The target was the archaeal UPF0201 protein GKC02_04435.

Target sequence: MPQVTVRVSCFPTEDPEKVKQAILNIFPGSAFEKGETGYFAKTTSLERFKEVLRDLRILDTARTRLLKGREGNRTAFALNKQVAYVGKVSFVEERLALGSIDVVIDDVELGAVIDDIAPKTVDGEIP

Starting nanobody, numbered sequentially along the chain: QVQLVESGGGLVQPGRSLRLSCAASGYISSFYEMAWYRQAPGKQRELVASIFAGIITNYADSVKGRFTISRDNGKNTVYLQMNSLKPEDTAVYYCNVGLGEYWGQGTQVTVSS

Computed backbone of the complex, before any changes:
Amino acid sequence: MPQVTVRVSCFPTEDPEKVKQAILNIFPGSAFEKGETGYFAKTTSLERFKEVLRDLRILDTARTRLLKGREGNRTAFALNKQVAYVGKVSFVEERLALGSIDVVIDDVELGAVIDDIAPKTVDGEIP
Amino acid sequence: QVQLVESGGGLVQPGRSLRLSCAASGYISSFYEMAWYRQAPGKQRELVASIFAGIITNYADSVKGRFTISRDNGKNTVYLQMNSLKPEDTAVYYCNVGLGEYWGQGTQVTVSS
Repeated sequence: MPQVTVRVSCFPTEDPEKVKQAILNIFPGSAFEKGETGYFAKTTSLERFKEVLRDLRILDTARTRLLKGREGNRTAFALNKQVAYVGKVSFVEERLALGSIDVVIDDVELGAVIDDIAPKTVDGEIP
Repeated sequence: QVQLVESGGGLVQPGRSLRLSCAASGYISSFYEMAWYRQAPGKQRELVASIFAGIITNYADSVKGRFTISRDNGKNTVYLQMNSLKPEDTAVYYCNVGLGEYWGQGTQVTVSS
């Protein structure tokens, strides 16, 4: 099963419940651990994440980002917190010191996991 | 519970290098963020560098290109390689785990002629 690990900062001006909800919108069922300045979360489910990517029709973007962030059996990427709060996905290129959802997916068969999340498309369609 | 022990600080001349180490007792999974903070006299503690899940790194703008954070896979040790040190880097450097959950006691770095 894939291991999904999430880190998010929660600044004093932010509502902690909204910050946690942003993660739950994309990774429902995540178990949280609180730090002083934010949260860690983990789950083994990618099903909602996959659904959102397909609904937004951003599989090519997602695949590019997952491959770019790959190091061995892990891939890392960052998501926009405010976009996640409304149940959507937007990848961020630079990890902001103050304001992203950082995600790591770890699996011994990561290539197959990436293909399942964001399959290669032909003319904008899955073959 | 986790205990953090920093080492590697000292007095050095500008332009020289130091390598800080932080050894953690107990288990720290790849789930936790490990970080270096610093605090100069009369200033607030600031993030210097962080590493999440062993691969995602962030740096303060003032140290980018000069400092490198790394983590020893298979050991609970995080490092800060500090190159091209400047007097402005003078501070007590603290190891942090878990977004502020655990802190070390700090190690002094002094950069002076």

All structures and outcomes here come from computed predictions of the interface, and no affinity was measured.

Against the target, the E33->D/G100->W variant was predicted to perform worse than the running best, at that point the starting nanobody. Binder E33 in CDR1 had formed a salt bridge with target R7 and rested against F40, while G100 in CDR3 had grazed target E36. Aspartate has less reach and tryptophan needs far more room, but the variant could not be placed reliably, so either may have been responsible.

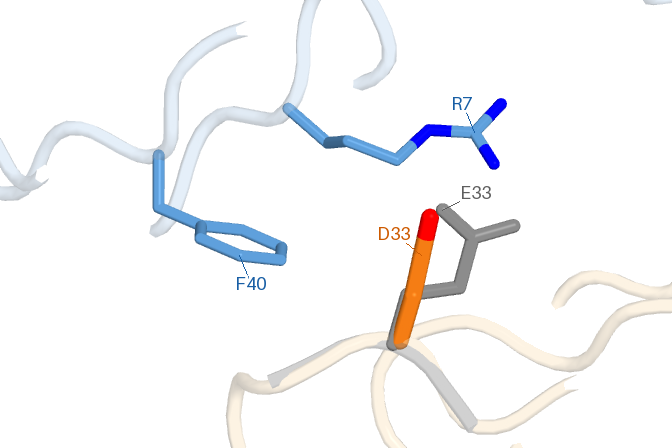
E33->D overlaid on the earlier pose near target R7 and F40, with the old side chain gray, the new one orange and target residues blue. The close-ups each come from a single predicted structure, whose polar contacts are dashed; the discussion ignores those that don't recur across predictions.

The binder was altered by F31->L/F52->D, and its modelled grip loosened. Binder F31 had touched target T5, while F52 in CDR2 had covered T5, V6, R7, F40, D102 and V104. No dependable pose emerged. Replacing that broad ring with a small acid next to target D102 was plausibly the larger cost.

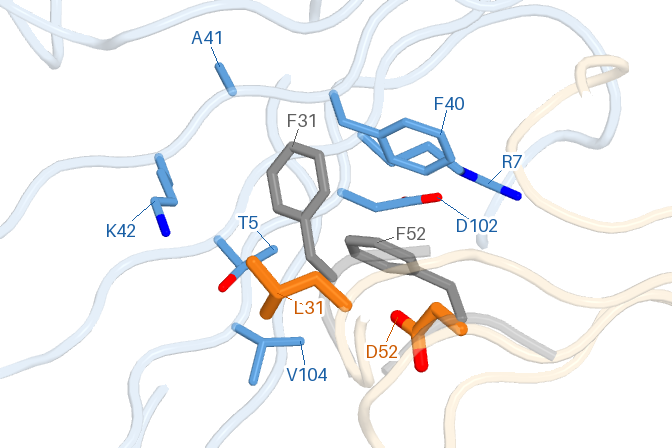
F31->L/F52->D overlaid near target T5, R7, F40, D102 and V104.

For L99->K/G100->H, the model expected binding to fall. Binder L99 had lain against target R7, G35 and G38 through F40, with its backbone hydrogen-bonded to those of E36 and T37. The new arrangement was uncertain, though lysine may have been unwelcome near the positive R7.

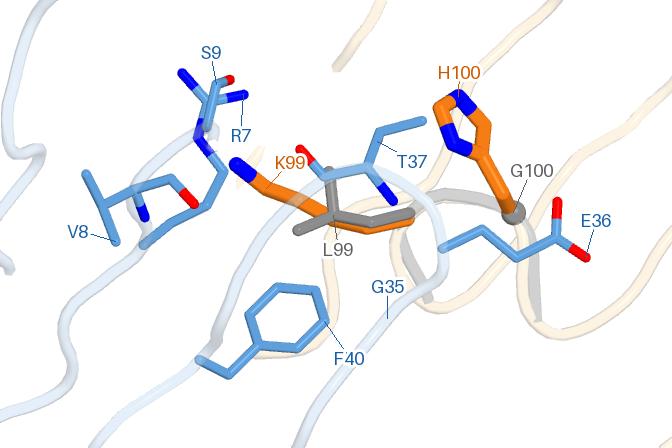
L99->K/G100->H overlaid near target R7, E36, T37 and F40.

As a variant of the running best, F52->Y/L99->I was a weaker predicted binder and had no trustworthy pose. Both edits were conservative, but they affected the binder's two most widely connected residues. An added hydroxyl over the target's strands, or branching close to the backbone beside its E36 loop, could have spoiled the fit.

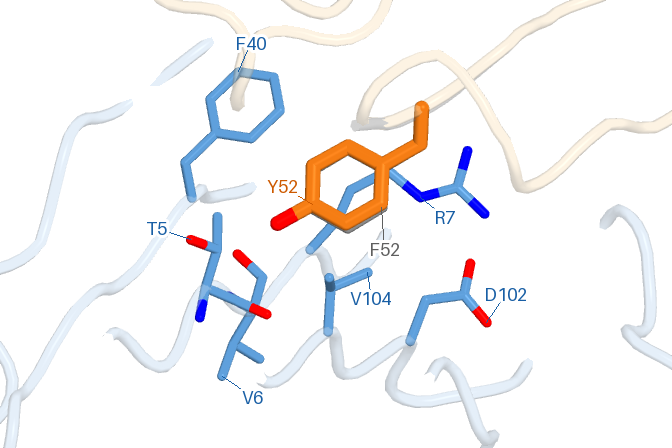
F52->Y overlaid near target T5, R7, F40, D102 and V104.

With F31->Y/F52->L, predicted binding deteriorated, and the complex was too uncertain to read. Leucine kept binder position 52 hydrophobic but gave up the flat ring that had spanned target R7, F40 and V104. Shape may have mattered there, although the edit beside target T5 could also have contributed.

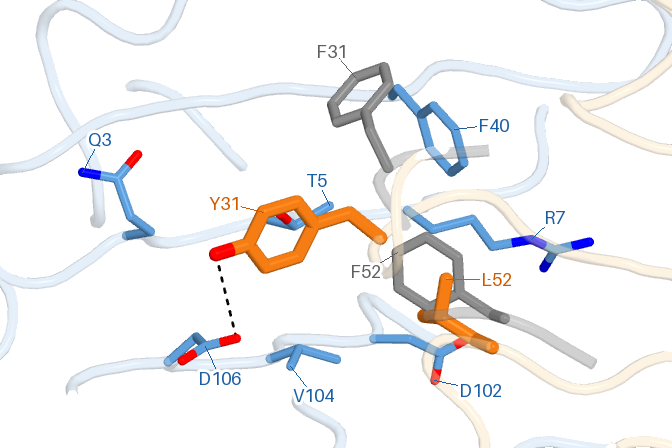
F31->Y/F52->L near target T5, R7, F40 and V104.

E33->H/L99->F likely disfavored complex formation, according to the model, which found no convincing placement. The edits removed the binder's salt bridge to target R7 and put two rings where both original side chains had met R7 and F40. Crowding was one possible explanation.

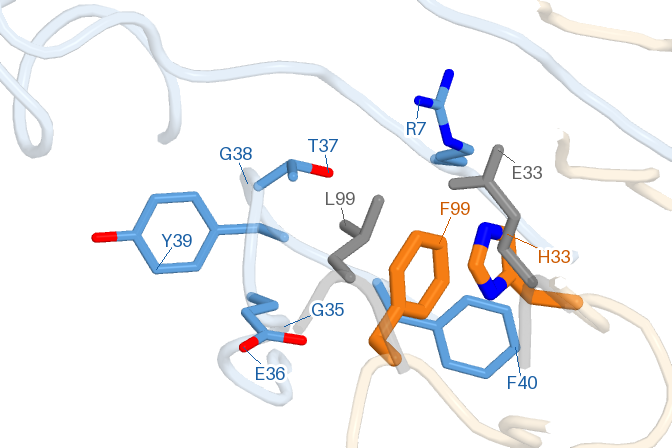
E33->H/L99->F near target R7, E36, T37 and F40.

The N58->Q/G100->V variant performed worse than the running best in the prediction. Binder N58 in CDR2 had only brushed target R7, and G100 had only brushed E36, so the old contacts did not explain the result, and no reliable new ones were available. CDR3 may have needed glycine's flexibility.

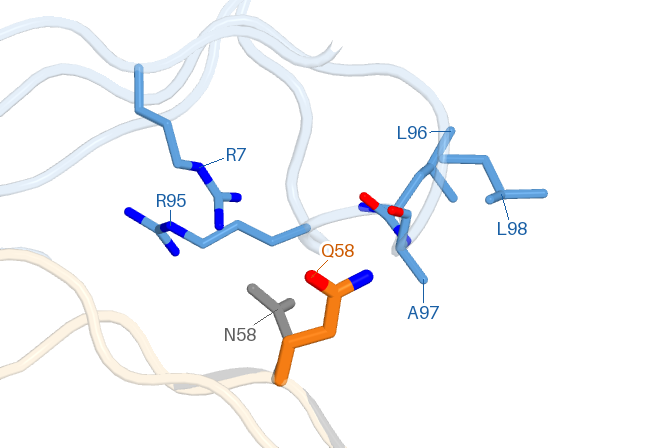
N58->Q overlaid near target R7, R95 and L98.

After F31->Y/F52->Y, the predicted grip was looser and the pose unresolved. Each binder ring merely gained a hydroxyl, one beside target T5 and the other on the patch around R7 and V104. Burying a hydroxyl without a partner is costly, which might have applied at either site.

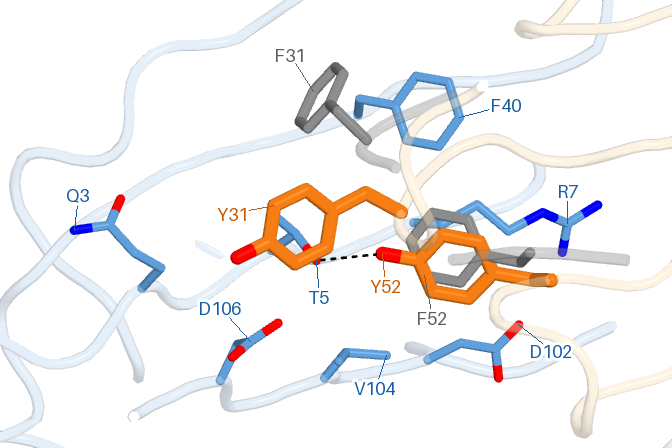
F31->Y/F52->Y near target T5, R7, D102 and V104.

Binding was expected to fall with E33->M/L99->F, again without a credible pose. Methionine could not replace the binder's salt bridge to target R7, and phenylalanine may have been too bulky against the G35 to F40 stretch. Their effects could not be separated.

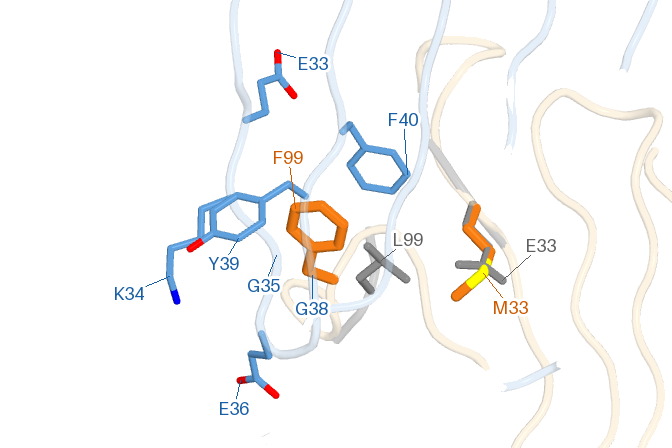
E33->M/L99->F overlaid near target G35, E36, G38 and F40.

G98->D/L99->D made a stronger predicted binder. Binder D99 kept the backbone pairing with target E36, lay against G35, E36 and F40, and hydrogen-bonded to the backbone of E36 and T37. A short carboxylate is well suited to accepting bonds from a loop's backbone amides, which probably outweighed the lost leucine packing. D98 only grazed F40, much as glycine had. Both edits were carried forward.

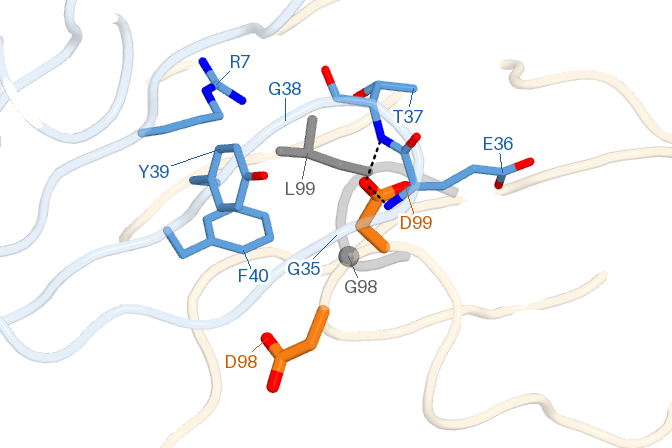
G98->D/L99->D near target G35, E36, T37 and F40.

With F52->K/T57->A, computed binding deteriorated sharply against the new running best, and no dependable pose remained. Binder T57 had made no lasting contact, so suspicion fell mainly on position 52, where a flexible positive chain replaced the ring next to target R7.

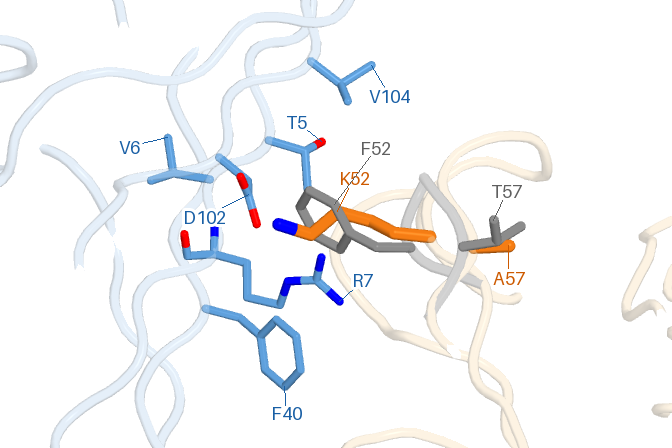
F52->K/T57->A overlaid near target R7, F40, D102 and V104.

E33->M/G54->A was predicted to disfavor complex formation. Binder M33 still touched target R7 but lost the salt bridge and F40, and position 54 went from skimming target R74 to skimming E71. The pose shifted. Binder D99 took up a salt bridge with R7 and F31 met T5 and K42, while Y32 left target T5, E33 and F40. Apparently the gains did not cover the losses.

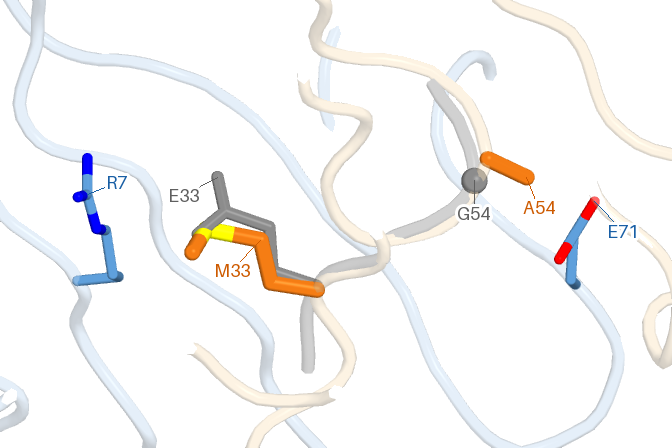
E33->M/G54->A near target R7 and E71, with the old binder laid onto the new pose.

The I56->L/E101->G variant was modelled to perform better than the running best. Binder L56 kept target A76 and D102 and traded V104 for F77, perhaps because leucine's more distant branch suited that strand. Position 101 in CDR3 made no regular contact before or after. Elsewhere, binder Y32 left target E33, F40 and K42 for V104, F52 reached V103, and N58 settled against R95. Both edits were kept, their separate shares unknown.

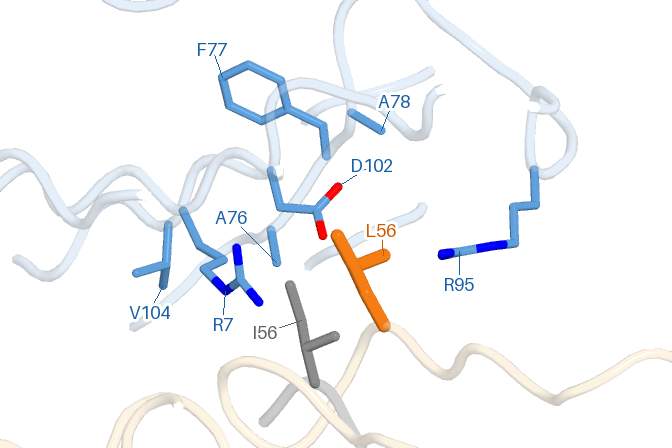
I56->L near target A76, F77, D102 and V104.

S30->P/F52->Y loosened the predicted grip greatly and left the placement uncertain. Binder F52 had been lying on target R7 and D102 through V104, while S30 had just reached K42. Proline may have distorted CDR1, but every variant with tyrosine at 52 had fared badly, suggesting that the hydroxyl fitted poorly.

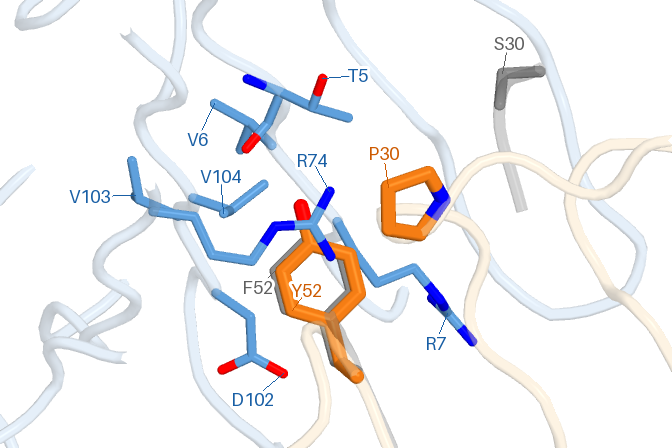
S30->P/F52->Y overlaid near target R7, D102, V103 and V104.

For E33->L/N58->Y, the model expected binding to rise greatly. Binder L33 gave up the salt bridge yet stayed against target R7 and F40, while Y58 touched R95 more lightly than asparagine had. Leucine may have suited the nonpolar stem of R7 and the F40 ring without the cost of burying a charge. The contacts alone did not account for so large a gain or assign it to one edit. Both were carried forward.

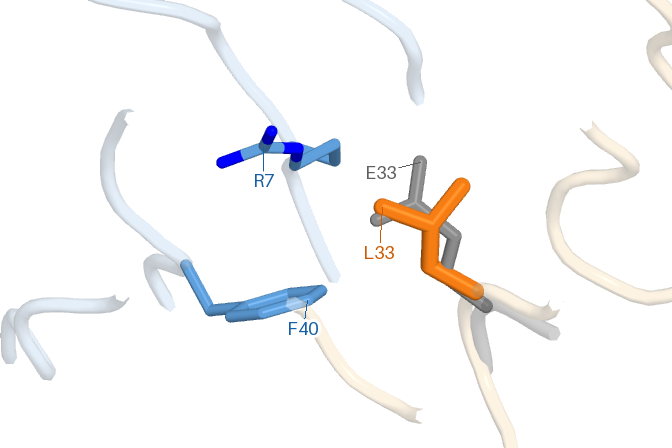
E33->L beside target R7 and F40.

L33->I/Y59->D was a much weaker predicted binder than the running best. Binder I33 kept target R7 but lost F40, as methionine had, and position 59 stayed off the interface. Binder D98 exchanged its F40 contact for a hydrogen bond to T37, and D99 lost packing against R7 and G35. Position 33 seemed to need a particular shape, although an indirect effect of D59 remained possible.

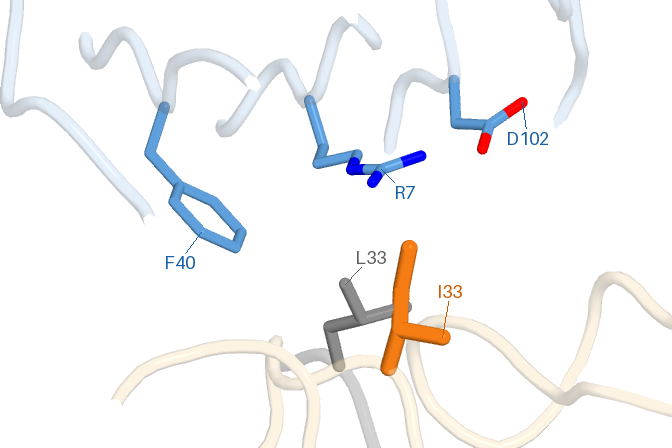
L33->I near target R7, F40 and D102.

Predicted binding deteriorated steeply with Y58->R/D98->L. Binder R58 replaced a faint touch on target R95 with a hydrogen bond to S100 and a salt bridge to D102. However, L98 met F40 only lightly where aspartate had rested on it, and binder D99 lost its packing against R7. The new polar bonds apparently could not offset a poorer CDR3 fit or the cost of shedding water.

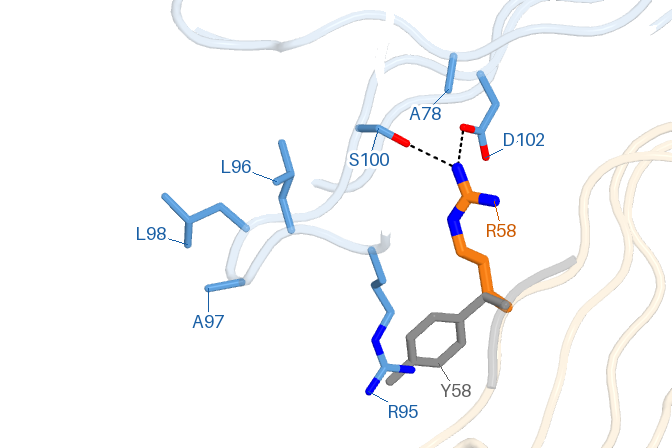
Y58->R near target R95, S100 and D102.

The model indicated that L56->I/Y58->F strongly disfavored complex formation. Binder I56 touched the same target A76, F77 and D102 as leucine, and F58 sat more fully against R95 than tyrosine had. The contacts did not explain the drop, though leucine's shape or tyrosine's hydroxyl may have mattered.

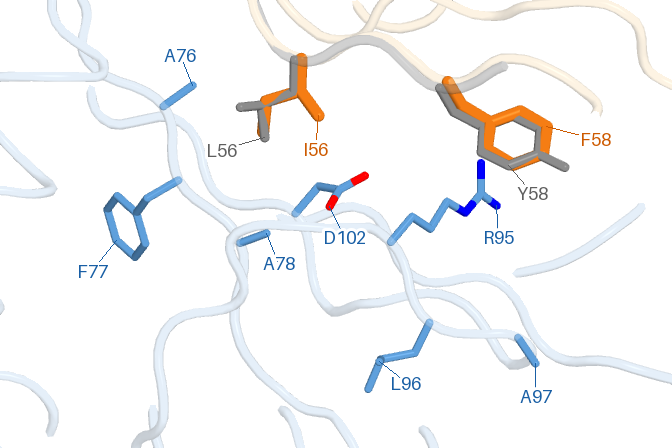
L56->I/Y58->F near target A76, F77, R95 and D102.

The I55->L/L56->M variant was expected to perform worse than the running best. Binder L55 kept target E71, R74 and A76 but lost T75, while the longer M56 added A78. Binder F31 gained target E33, F40 and K42, but Y32 lost T5 and V104, and F52 lost V103. The extra reach seemed to come at the expense of central packing.

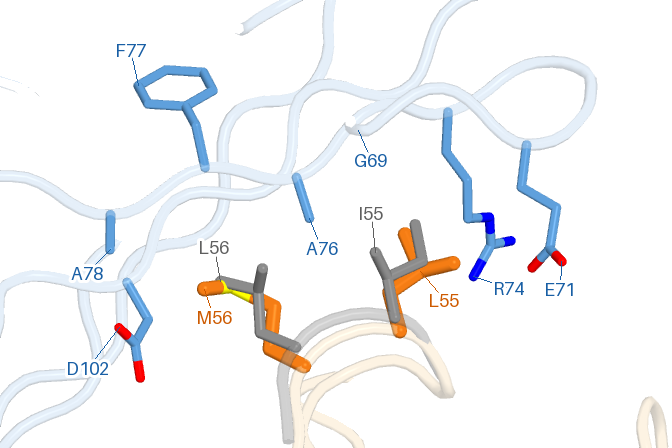
I55->L/L56->M near target E71, R74, A76, F77 and A78.

The best design overall carried E33->L/I56->L/N58->Y/G98->D/L99->D/E101->G. It had a confidently modelled interface and was predicted to bind far better than the starting nanobody.

Its sequence: QVQLVESGGGLVQPGRSLRLSCAASGYISSFYLMAWYRQAPGKQRELVASIFAGILTYYADSVKGRFTISRDNGKNTVYLQMNSLKPEDTAVYYCNVDDGGYWGQGTQVTVSS

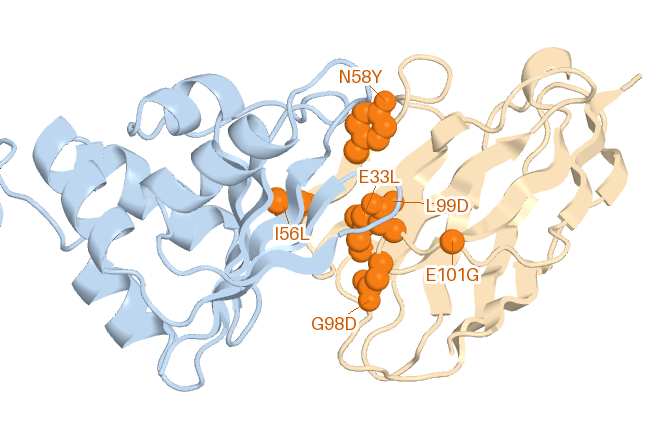
The whole final complex, with the target pale blue, the binder pale orange and side chains that differ from the start as orange spheres.

For this target, the predictions favored hydrophobic side chains of particular shapes across its strands. That meant phenylalanine at binder position 52 against target R7 and D102 through V104, leucine at 33 against R7 and F40, isoleucine at 55 along E71 and R74 through A76, and leucine at 56 against A76, F77 and D102. Binder Y32 added packing on target T5 and V104, and A53 made a backbone hydrogen bond to R74.

At the target's G35 to G38 loop, they favored a short acid. In the best design, binder D99 hydrogen-bonded to the backbone of E36, T37 and G38 and supplied the salt bridge to R7, with D98 resting on F40. Tyrosine was preferred at binder position 58, for reasons its light contact did not reveal.

The predictions argued against replacing binder F52, enlarging G54 or G100, putting lysine or bulky groups at 99, and treating leucine, isoleucine and methionine as interchangeable. Because every edit came paired with another, these preferences remained inferences, but they favored preserving the central fit over adding salt bridges or contacts at the edge.